# Mutating a nanobody against the clock protein KaiB

The surface of KaiB in question here is made mostly of loops and short stretches of helix, with hydrophobic, polar and charged side chains lying close together. This KaiB is a circadian clock protein from a Deltaproteobacteria bacterium, and the binder is a nanobody (VHH).

Target sequence: MEGHANGKEGHLLRMRLFVAGNQPNSRLARETLERIWQEHLRDRCVLEVVDVLEDFRPALEEKVFVAPTLVIYEASSQIRLVGSLSEPSRLLNLLGIQGEAKRA

Starting nanobody: QVQLQESGGGLVQPGGSLRLSCAASGRISSTYYVSWFRQAPGKEREFVATAGWSGSVKFYADSVQGRFTVSRDNAKNTVYLQMNSLKPEDTAVYYCAIRDIDEGPDGAYYWGQGTQVTVSS

The two are predicted to dock like this:
């Protein structure tokens, strides 16, 4: 077994990004999350993008009322980040990515 | 088929309020939802807010959250957008649009004609 120092084998973090079509902050959130995902998360999470303008029923079920909103599913709780993710330091800290706070 | 008529646009000072109306005629189903969009000159049309078929479901762009409120009057087949604390960046033509959720991503929006909102001193 390859020793992942901090990882749990087989554990994938689940995330959903709720967006509203071409809304500017939805576009920024997609871009920021994609960058973080490519750099840090590819093997550690499952990301779903939900466009409420195509189908808002998942947002209704999750009681998401604002776009963009990122929902991160923990074992016993959910964490929600509203907005464009232009200051992603809170997300990076939640994910345990040291020293990386994206700055404009 | 559904026809939409917006009203309530106008000129208002920063910090002011307006209430837009979107009156629907024709057959309205509980599977429909109504969304507000806006388009400023030289910009793409962007989402503002949506109200679900029950009137209890509301969804907002983050840029308007806390300032704008959607509501429905099902007896009048009318959706409202209450806009408070208006800013110059809210200046746009506002459109209402209706879509049947059961048509999925291939469904079409039916659009109103638009109403101009101008926020300026």
């Amino acid at each position: 077994m390859e020793g992942h120092a901090n990882g749990k084998e087989g554990h994938l973090l689940r995330m959903r990004l709720f967006v509203a079509g071409n809304q500017p902050n939805s576009r920024l959130a997609r871009e920021t999350l994609e960058r973080i995902w490519q750099e840090h998360l590819r093997d550690r999470c499952v990301l779903e993008v939900v466009d409420v303008l195509e189908d808002f029923r998942p947002a209704l079920e999750e009681k998401v009322f604002v776009a963009p909103t990122l929902v991160i599913y923990e074992a016993s709780s959910q964490i929600r980040l509203v907005g464009s993710l232009s200051e992603p330091s809170r997300l990076l800290n939640l994910l345990g990515i040291q020293g990386e706070a994206k700055r404009a | 088929q559904v026809q939409l008529q917006e009203s309530g646009g106008g000129l208002v000072q920063p910090g002011g309020s307006l209430r837009l109306s979107c009156a629907a005629s024709g057959r309205i189903s509980s599977t429909y939802y109504v969304s507000w969009f806006r388009q400023a000159p030289g910009k793409e049309r962007e989402f503002v807010a949506t109200a679900g078929w029950s009137g209890s479901v509301k969804f907002y762009a983050d840029s308007v959250q806390g300032r704008f409120t959607v509501s429905r009057d099902n007896a009048k087949n009318t959706v409202y957008l209450q806009m408070n604390s208006l800013k110059p960046e809210d200046t746009a033509v506002y459109y209402c649009a209706i879509r049947d959720i059961d048509e999925g991503p291939d469904g079409a929006y039916y659009w109103g004609q638009g109403t101009q909102v101008t926020v300026s001193s």

Every structure and binding change described here was predicted by computer, and none was measured. Residues are numbered sequentially along each chain, without an antibody numbering scheme. Each variant was built on, and compared with, the best design up to that point, called the parent sequence. The starting nanobody had no reliable modelled position on KaiB.

## V57F + F59M

The V57F + F59M change seemed to help predicted binding greatly. The nanobody now settled into a defined pose, with both new CDR2 residues on hydrophobic surface. Phe57 lay against KaiB's Phe56, Ala59 and Leu60, while Met59 reached the target's Val52 and its loop from Val64 to Ala67.

A broad ring plausibly suited the first patch and a flexible chain the second, although neither mutation could be credited separately. This variant became the parent sequence.

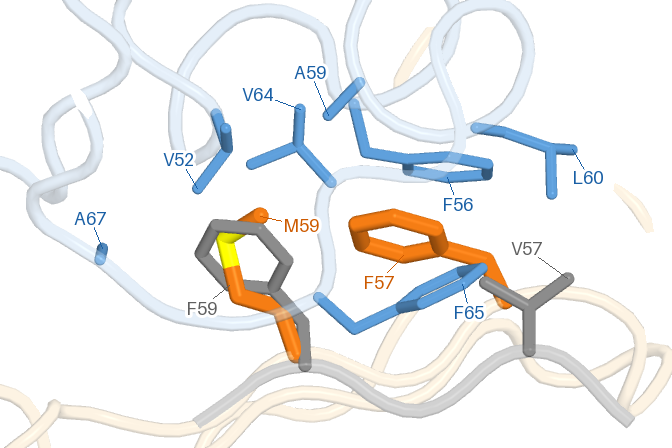
V57F and F59M near KaiB's Phe56, Leu60, Val64 and Phe65, with old side chains in gray, new ones in orange and target residues in blue. In every panel, a dashed line is a polar contact in that particular model; the discussion ignores those that don't recur across predictions.

## F57N + Y109L

Binding-wise, the F57N + Y109L variant was predicted to be severely impaired, and it had no dependable pose. In the parent, the binder's Phe57 covered a hydrophobic patch, whereas Tyr109 in CDR3 only grazed KaiB's Leu53. That made the small, polar asparagine the likelier culprit, though the two mutations were not separated.

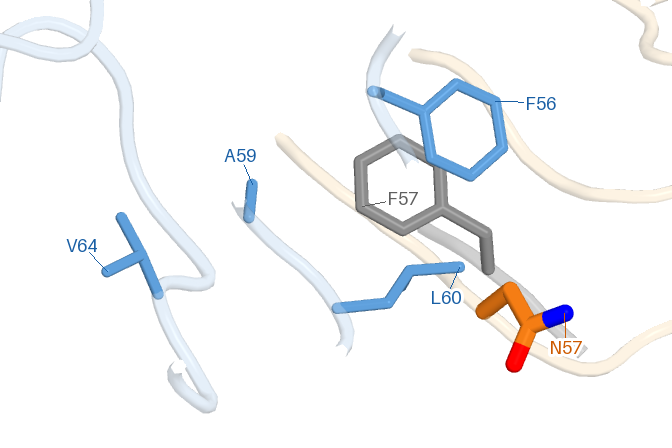
F57N beside KaiB's Phe56, Ala59, Leu60 and Val64.

## M59K

Introduced into the parent sequence, M59K produced a large loss in predicted binding. Met59 had nestled among KaiB's Val52, Val64, Phe65, Val66 and Ala67, and with lysine the model could no longer place the nanobody reliably. Lysine is similarly long and flexible, so the problem was probably its charge, which is costly to bury among nonpolar groups.

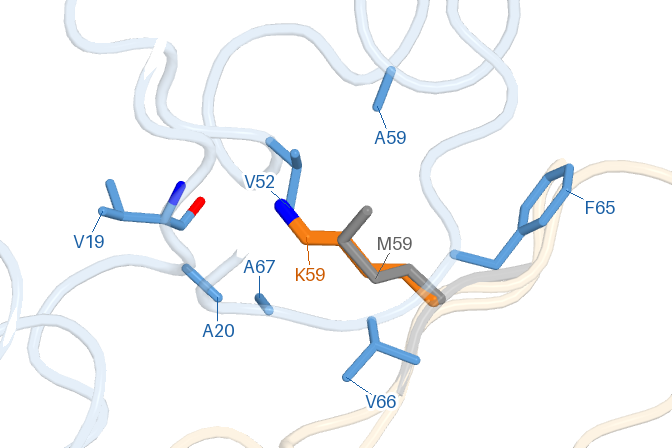
M59K laid onto the parent's pose, near KaiB's Val52, Phe65, Val66 and Ala67.

## D106S

Predicted binding after D106S was stronger. Neither aspartate nor serine at this CDR3 position made a consistent contact with KaiB, and elsewhere the binder's Met59 lost touch with the target's Ala67. The contacts did not explain the gain, although removing a charge might have affected the loop indirectly. D106S was carried forward.

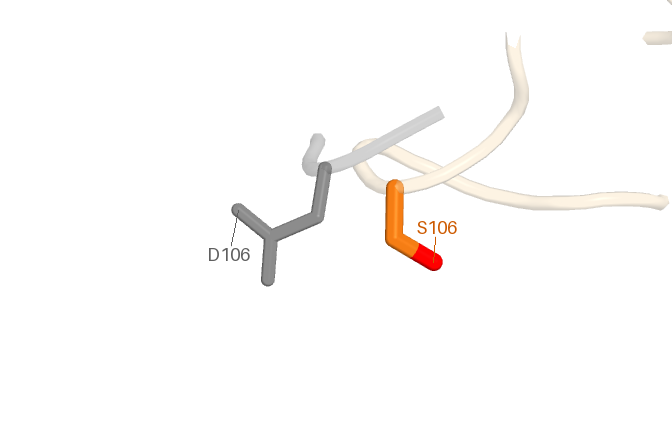
D106S, with no KaiB residue close enough to be drawn.

## Y33F

The Y33F change seemed to hurt modelled binding badly. Tyr33 in CDR1 had rested on KaiB's Phe56, and phenylalanine kept that contact while adding Leu53. The binder's Phe47 picked up the target's Gln23, and Met59 regained Ala67.

However, the nanobody's framework residue Asp62 lost its hydrogen bond to KaiB's Gln23 and its packing against Pro68. A shift in the pose may have been responsible, but it was unclear why removing a hydroxyl should cost so much.

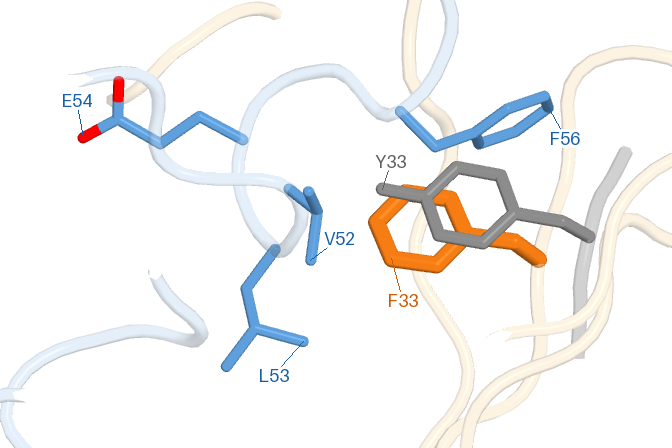
Y33F next to KaiB's Val52, Leu53, Glu54 and Phe56.

## F57Y + M59P

Binding-wise, F57Y + M59P came out heavily impaired in the prediction, with no settled pose. Both of the binder's hydrophobic CDR2 contacts changed at once. Proline lacks methionine's reach toward KaiB's Val52 and Phe65 and also constrains the backbone, while tyrosine brought a polar group to the neighboring patch. Either could have contributed.

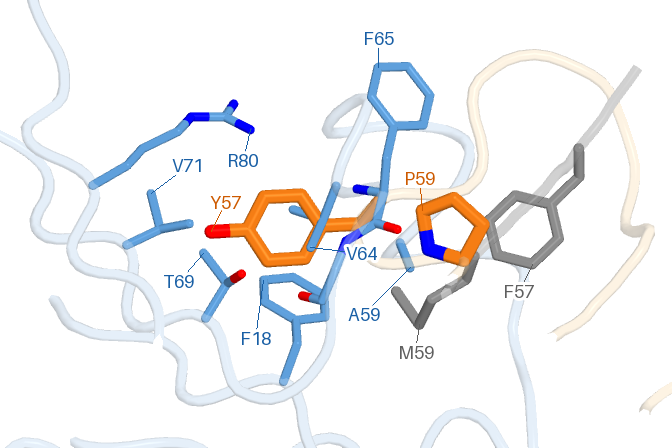
F57Y and M59P laid onto the parent's pose, near KaiB's Ala59, Val64, Phe65 and Val66.

## F57Y + G104H

Introduced into the parent sequence, F57Y + G104H caused a steep drop in computed binding and left the pose uncertain. Gly104 in CDR3 had only brushed KaiB's Glu54. Glycine permits backbone shapes that other residues resist, so histidine may have disturbed the loop, in addition to any effect of the hydroxyl at binder position 57.

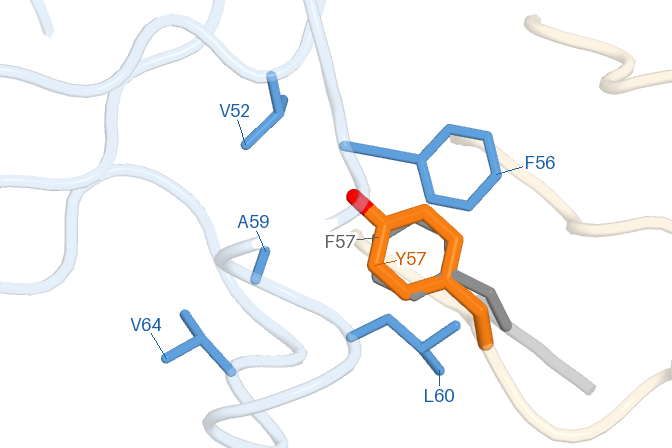
F57Y laid onto the parent's pose, near KaiB's Phe56, Ala59, Leu60 and Val64.

## F57Y

Binding after F57Y alone was predicted to be weaker. Tyrosine kept the packing against KaiB's Phe56, Ala59 and Leu60, added Phe65 and hydrogen bonded to the backbone of Val64. The binder's Phe47, Thr50 and Met59 also gained contacts.

Against that, the binder's Glu46 left the target's Pro24, Asp62 lost its hydrogen bond to Gln23, and Pro105 left Glu54. Accommodating the hydroxyl may have nudged the whole nanobody. The loss was milder than in the two preceding variants, suggesting that M59P and G104H had each added harm.

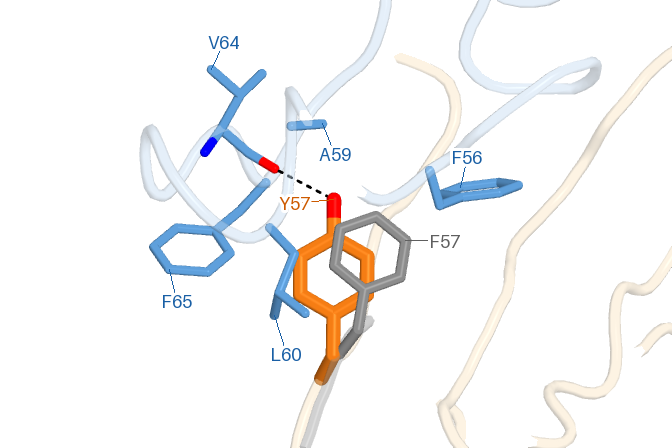
F57Y among KaiB's Phe56, Ala59, Leu60, Val64 and Phe65.

## Y109K

The Y109K change seemed to do essentially nothing to predicted binding. The binder's Tyr109 had made only glancing contact with KaiB's Leu53, and lysine made no lasting contact at all. At this fringe position the charge could presumably stay in water. The parent sequence kept its tyrosine.

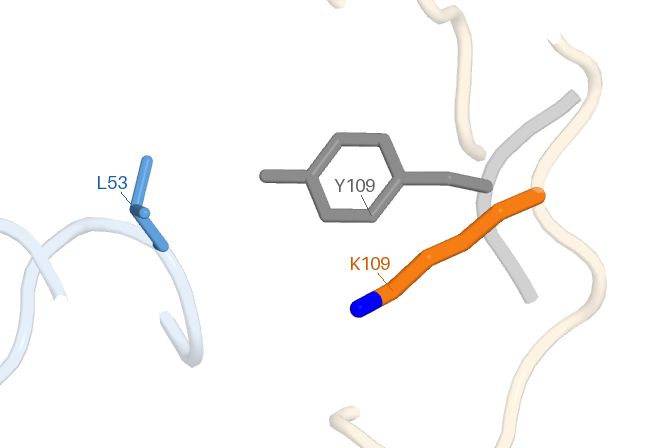
Y109K near KaiB's Leu53.

## F57P + D102H + Y109L

Binding-wise, the modelled F57P + D102H + Y109L variant was greatly impaired. The binder's Pro57 held only Leu60 of the patch that phenylalanine had covered. His102 gave up Asp102's salt bridge to KaiB's Arg57, and Leu109 had no steady partner.

Some new packing appeared, but the binder's Arg99 lost its hydrogen bond to the target's Glu54 backbone, and Ile101 slid from Phe56 to Leu60. Reduced hydrophobic cover and the missing charge pair were both plausible causes.

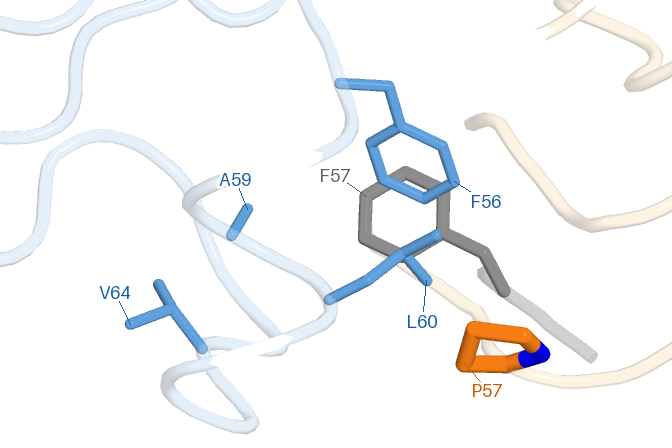
F57P beside KaiB's Phe56, Ala59, Leu60 and Val64.

## R99I + I101L

Introduced into the parent sequence, R99I + I101L brought a major loss in predicted binding, with no credible pose. In CDR3, Arg99 had hydrogen bonded to the backbone of KaiB's Leu53 and Glu54, and Ile101 had leaned on the target's Phe56 and Arg57. Isoleucine's side chain cannot donate hydrogen bonds, making R99I the more obvious suspect, though leucine's different branching might also have mattered.

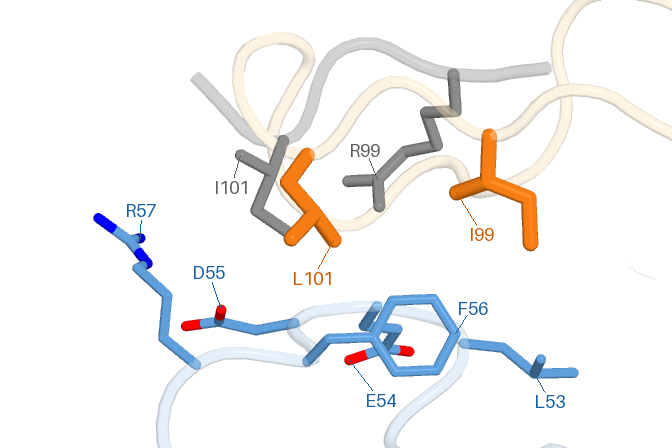
R99I and I101L along KaiB's stretch from Leu53 to Arg57.

## G104L + P105I

Computed binding after G104L + P105I was far weaker, and the nanobody lacked a firm position. Its Pro105 had packed against KaiB's Glu54, with Gly104 just touching the same residue. Glycine and proline often shape turns, so the new pair may have distorted CDR3 while putting greasy side chains beside an acidic one.

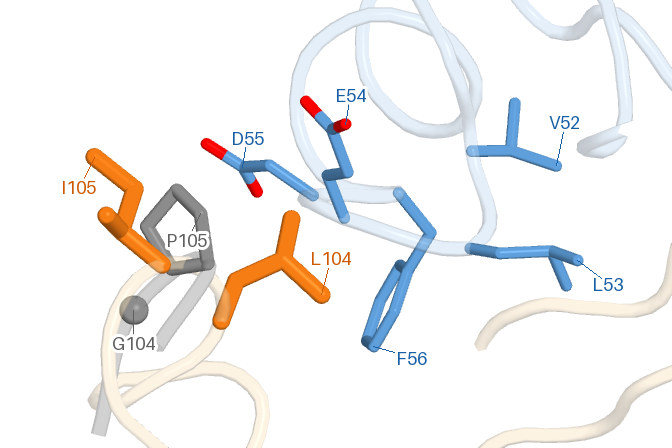
G104L and P105I laid onto the parent's pose, near KaiB's Leu53, Glu54 and Asp55.

## Y33F + F57L

The Y33F + F57L change seemed to hurt predicted binding severely, leaving no trustworthy pose. Both original binder residues had touched KaiB's Phe56. Leucine remains hydrophobic but lacks a flat aromatic face. Since Y33F had already done comparable damage alone, this variant revealed little about leucine itself.

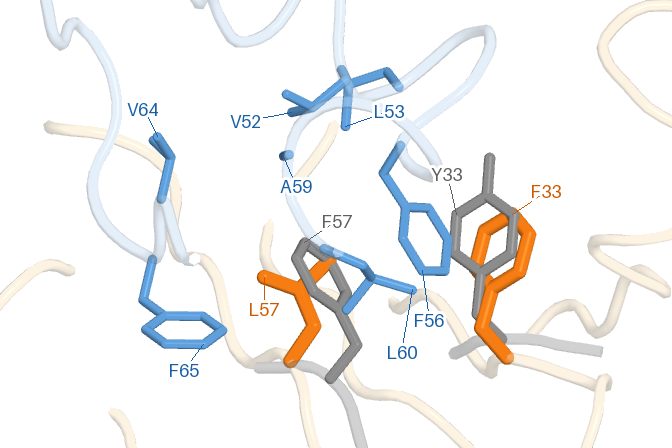
Y33F and F57L near KaiB's Leu53, Phe56, Leu60 and Phe65.

## Y33R + F57T + R99K

Binding-wise, Y33R + F57T + R99K was expected to be badly impaired, and the model found no convincing placement. The rings that had met KaiB's Phe56 gave way to a charged residue and a small polar one. Lysine kept Arg99's charge but not its forked group for hydrogen bonding to the target backbone. The blame could not be divided.

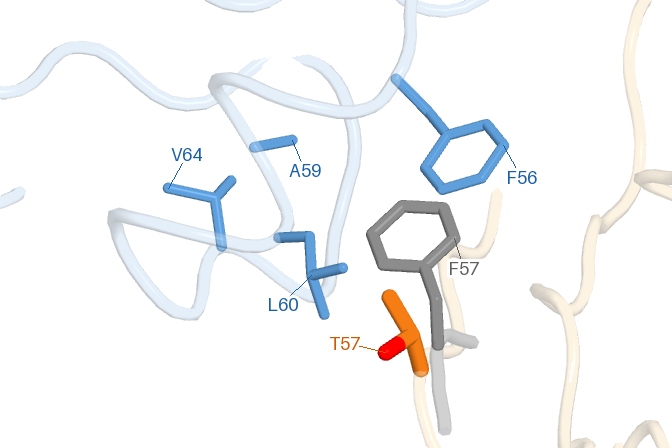
F57T laid onto the parent's pose, near KaiB's Phe56, Ala59, Leu60 and Val64.

## Y33A + K58I + Y109F

Introduced into the parent sequence, Y33A + K58I + Y109F produced a gain in predicted binding. The binder's Ala33 still touched KaiB's Phe56. Lys58 in CDR2 had skimmed the target's Val64 and Phe65, and isoleucine skimmed only Phe65. Phe109, like tyrosine, just reached Leu53. The binder's Phe47 gained Gln23 and Met59 regained Ala67, this time with no loss at Asp62.

Less bulk at position 33 or less charge near the hydrophobic loop might have improved the fit, but neither was tested alone. Evidently, position 33 needed neither a ring nor a hydroxyl in this combination. All three mutations entered the parent sequence.

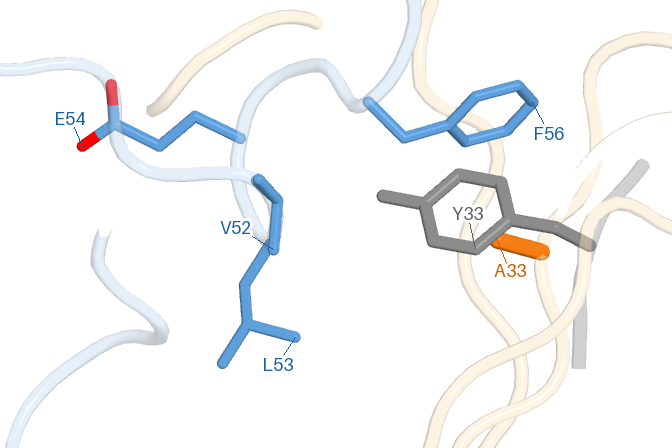
Y33A next to KaiB's Val52, Leu53, Glu54 and Phe56.

## M59F + D102G + F109R

Modelled binding after M59F + D102G + F109R was much weaker, with no well-defined pose. The variant put a rigid ring where the binder's Met59 had followed KaiB's hydrophobic loop, removed the salt bridge to the target's Arg57, and placed a charge near Leu53. Any of these could have played a part.

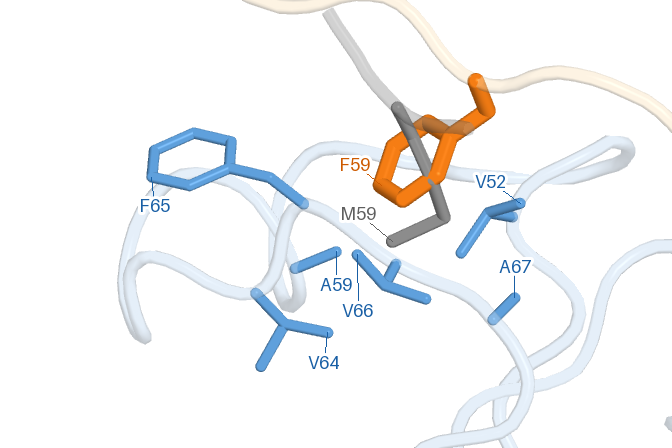
M59F near KaiB's Val52, Val64, Phe65, Val66 and Ala67.

## M59F + I101V

The M59F + I101V change seemed to leave predicted binding about where it was. The binder's Phe59 kept KaiB's Val52, Val64 and Phe65, trading Val66 and Ala67 for Phe56 and Ala59. The shorter Val101 retained the target's Phe56 but no longer reached Asp55 or Arg57.

Elsewhere, the binder's Thr50 gained packing, while Ala33, Phe57 and Arg99 each gave up some contact. Phenylalanine could thus be accommodated at binder position 59, at least alongside valine, but the parent sequence was retained.

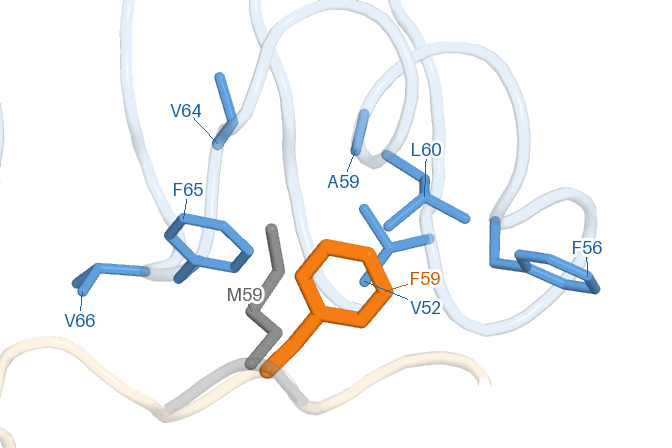
M59F among KaiB's Val52, Phe56, Ala59, Val64 and Phe65.

## F57Q

Binding-wise, the F57Q variant was impaired in the model. The binder's Phe57 had by now spanned KaiB's Phe56, Ala59, Leu60 and Phe65, and glutamine kept only Phe56. A narrow chain with a polar tip was probably poor cover for this wide hydrophobic patch.

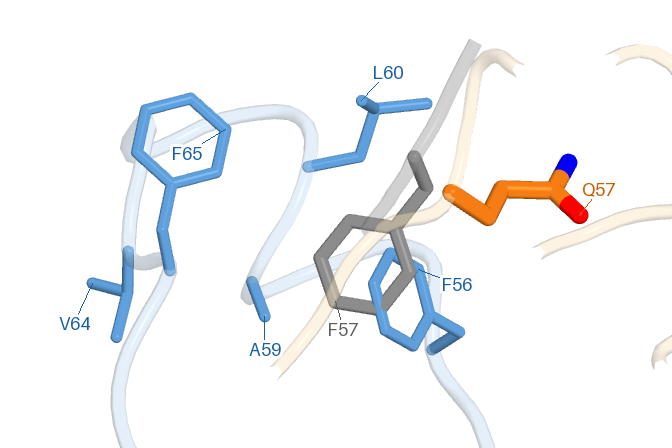
F57Q beside KaiB's Phe56, Ala59, Leu60 and Phe65.

## M59F + G104P + F109R

Introduced into the parent sequence, M59F + G104P + F109R sharply reduced predicted binding and left no reliable pose. The binder's Gly104 had no regular contact with KaiB in this parent, so proline may have acted by constraining CDR3. M59F had been tolerated alongside I101V, pointing toward the other mutations or the combination. Arg109 appeared in both poor M59F variants but was never isolated.

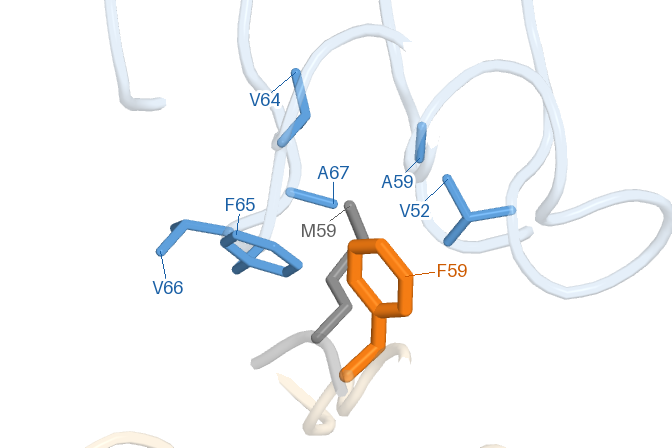
M59F near KaiB's Val52, Ala59, Val64, Phe65 and Val66.

## The resulting nanobody

The best design carried Y33A, V57F, K58I, F59M, D106S and Y109F. Its predicted binding was far better than that of the starting nanobody, although confidence in the modelled interface was only moderate.

Final sequence: QVQLQESGGGLVQPGGSLRLSCAASGRISSTYAVSWFRQAPGKEREFVATAGWSGSFIMYADSVQGRFTVSRDNAKNTVYLQMNSLKPEDTAVYYCAIRDIDEGPSGAFYWGQGTQVTVSS

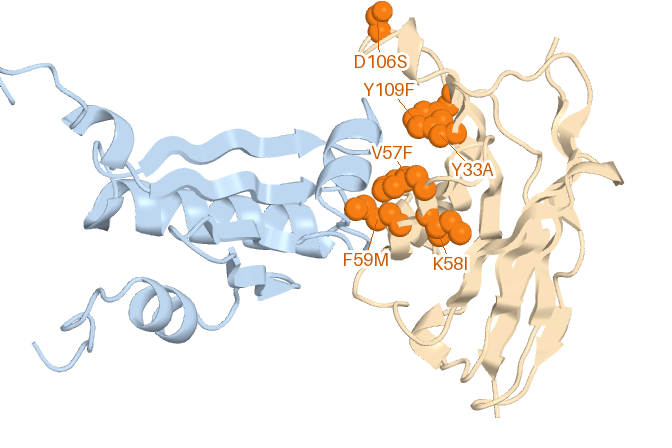
The final complex, with KaiB in pale blue, the nanobody in pale orange and the side chains that differ from the start as orange spheres.

## What KaiB wants from a binder

The predictions favored a hydrophobic center supplied by CDR2. Binder position 57 did best with phenylalanine over KaiB's Phe56, Ala59, Leu60 and Phe65, and even tyrosine fell short. Position 59 needed a sizeable nonpolar side chain against the target's Val52 and Val64 to Ala67, with methionine preferred and phenylalanine tolerated in one setting. Nearby, alanine at 33 and isoleucine at 58 were favored as part of a combination.

In CDR3, the models favored keeping Arg99 to hydrogen bond with KaiB's backbone, a branched hydrophobic residue at 101 against Phe56, Asp102 opposite the target's Arg57, and the Gly104 and Pro105 pair. That evidence came from combined mutations. Serine was preferred to aspartate at 106, and position 109 made little contact.

The framework also carried part of the modelled interface. The binder's Phe37 and Phe47 met KaiB's Leu53, Glu44 paired with Arg27, and Tyr60 and Asp62 formed backbone hydrogen bonds with the target's hydrophobic loop. Asp62 also hydrogen bonded to KaiB's Gln23 and Asn25.

The predictions argued against a polar side chain at binder position 57, a buried charge at 59, phenylalanine at 33, and mutations that disturb the CDR3 turn. They also gave little reward for new local contacts that came with losses elsewhere on the interface.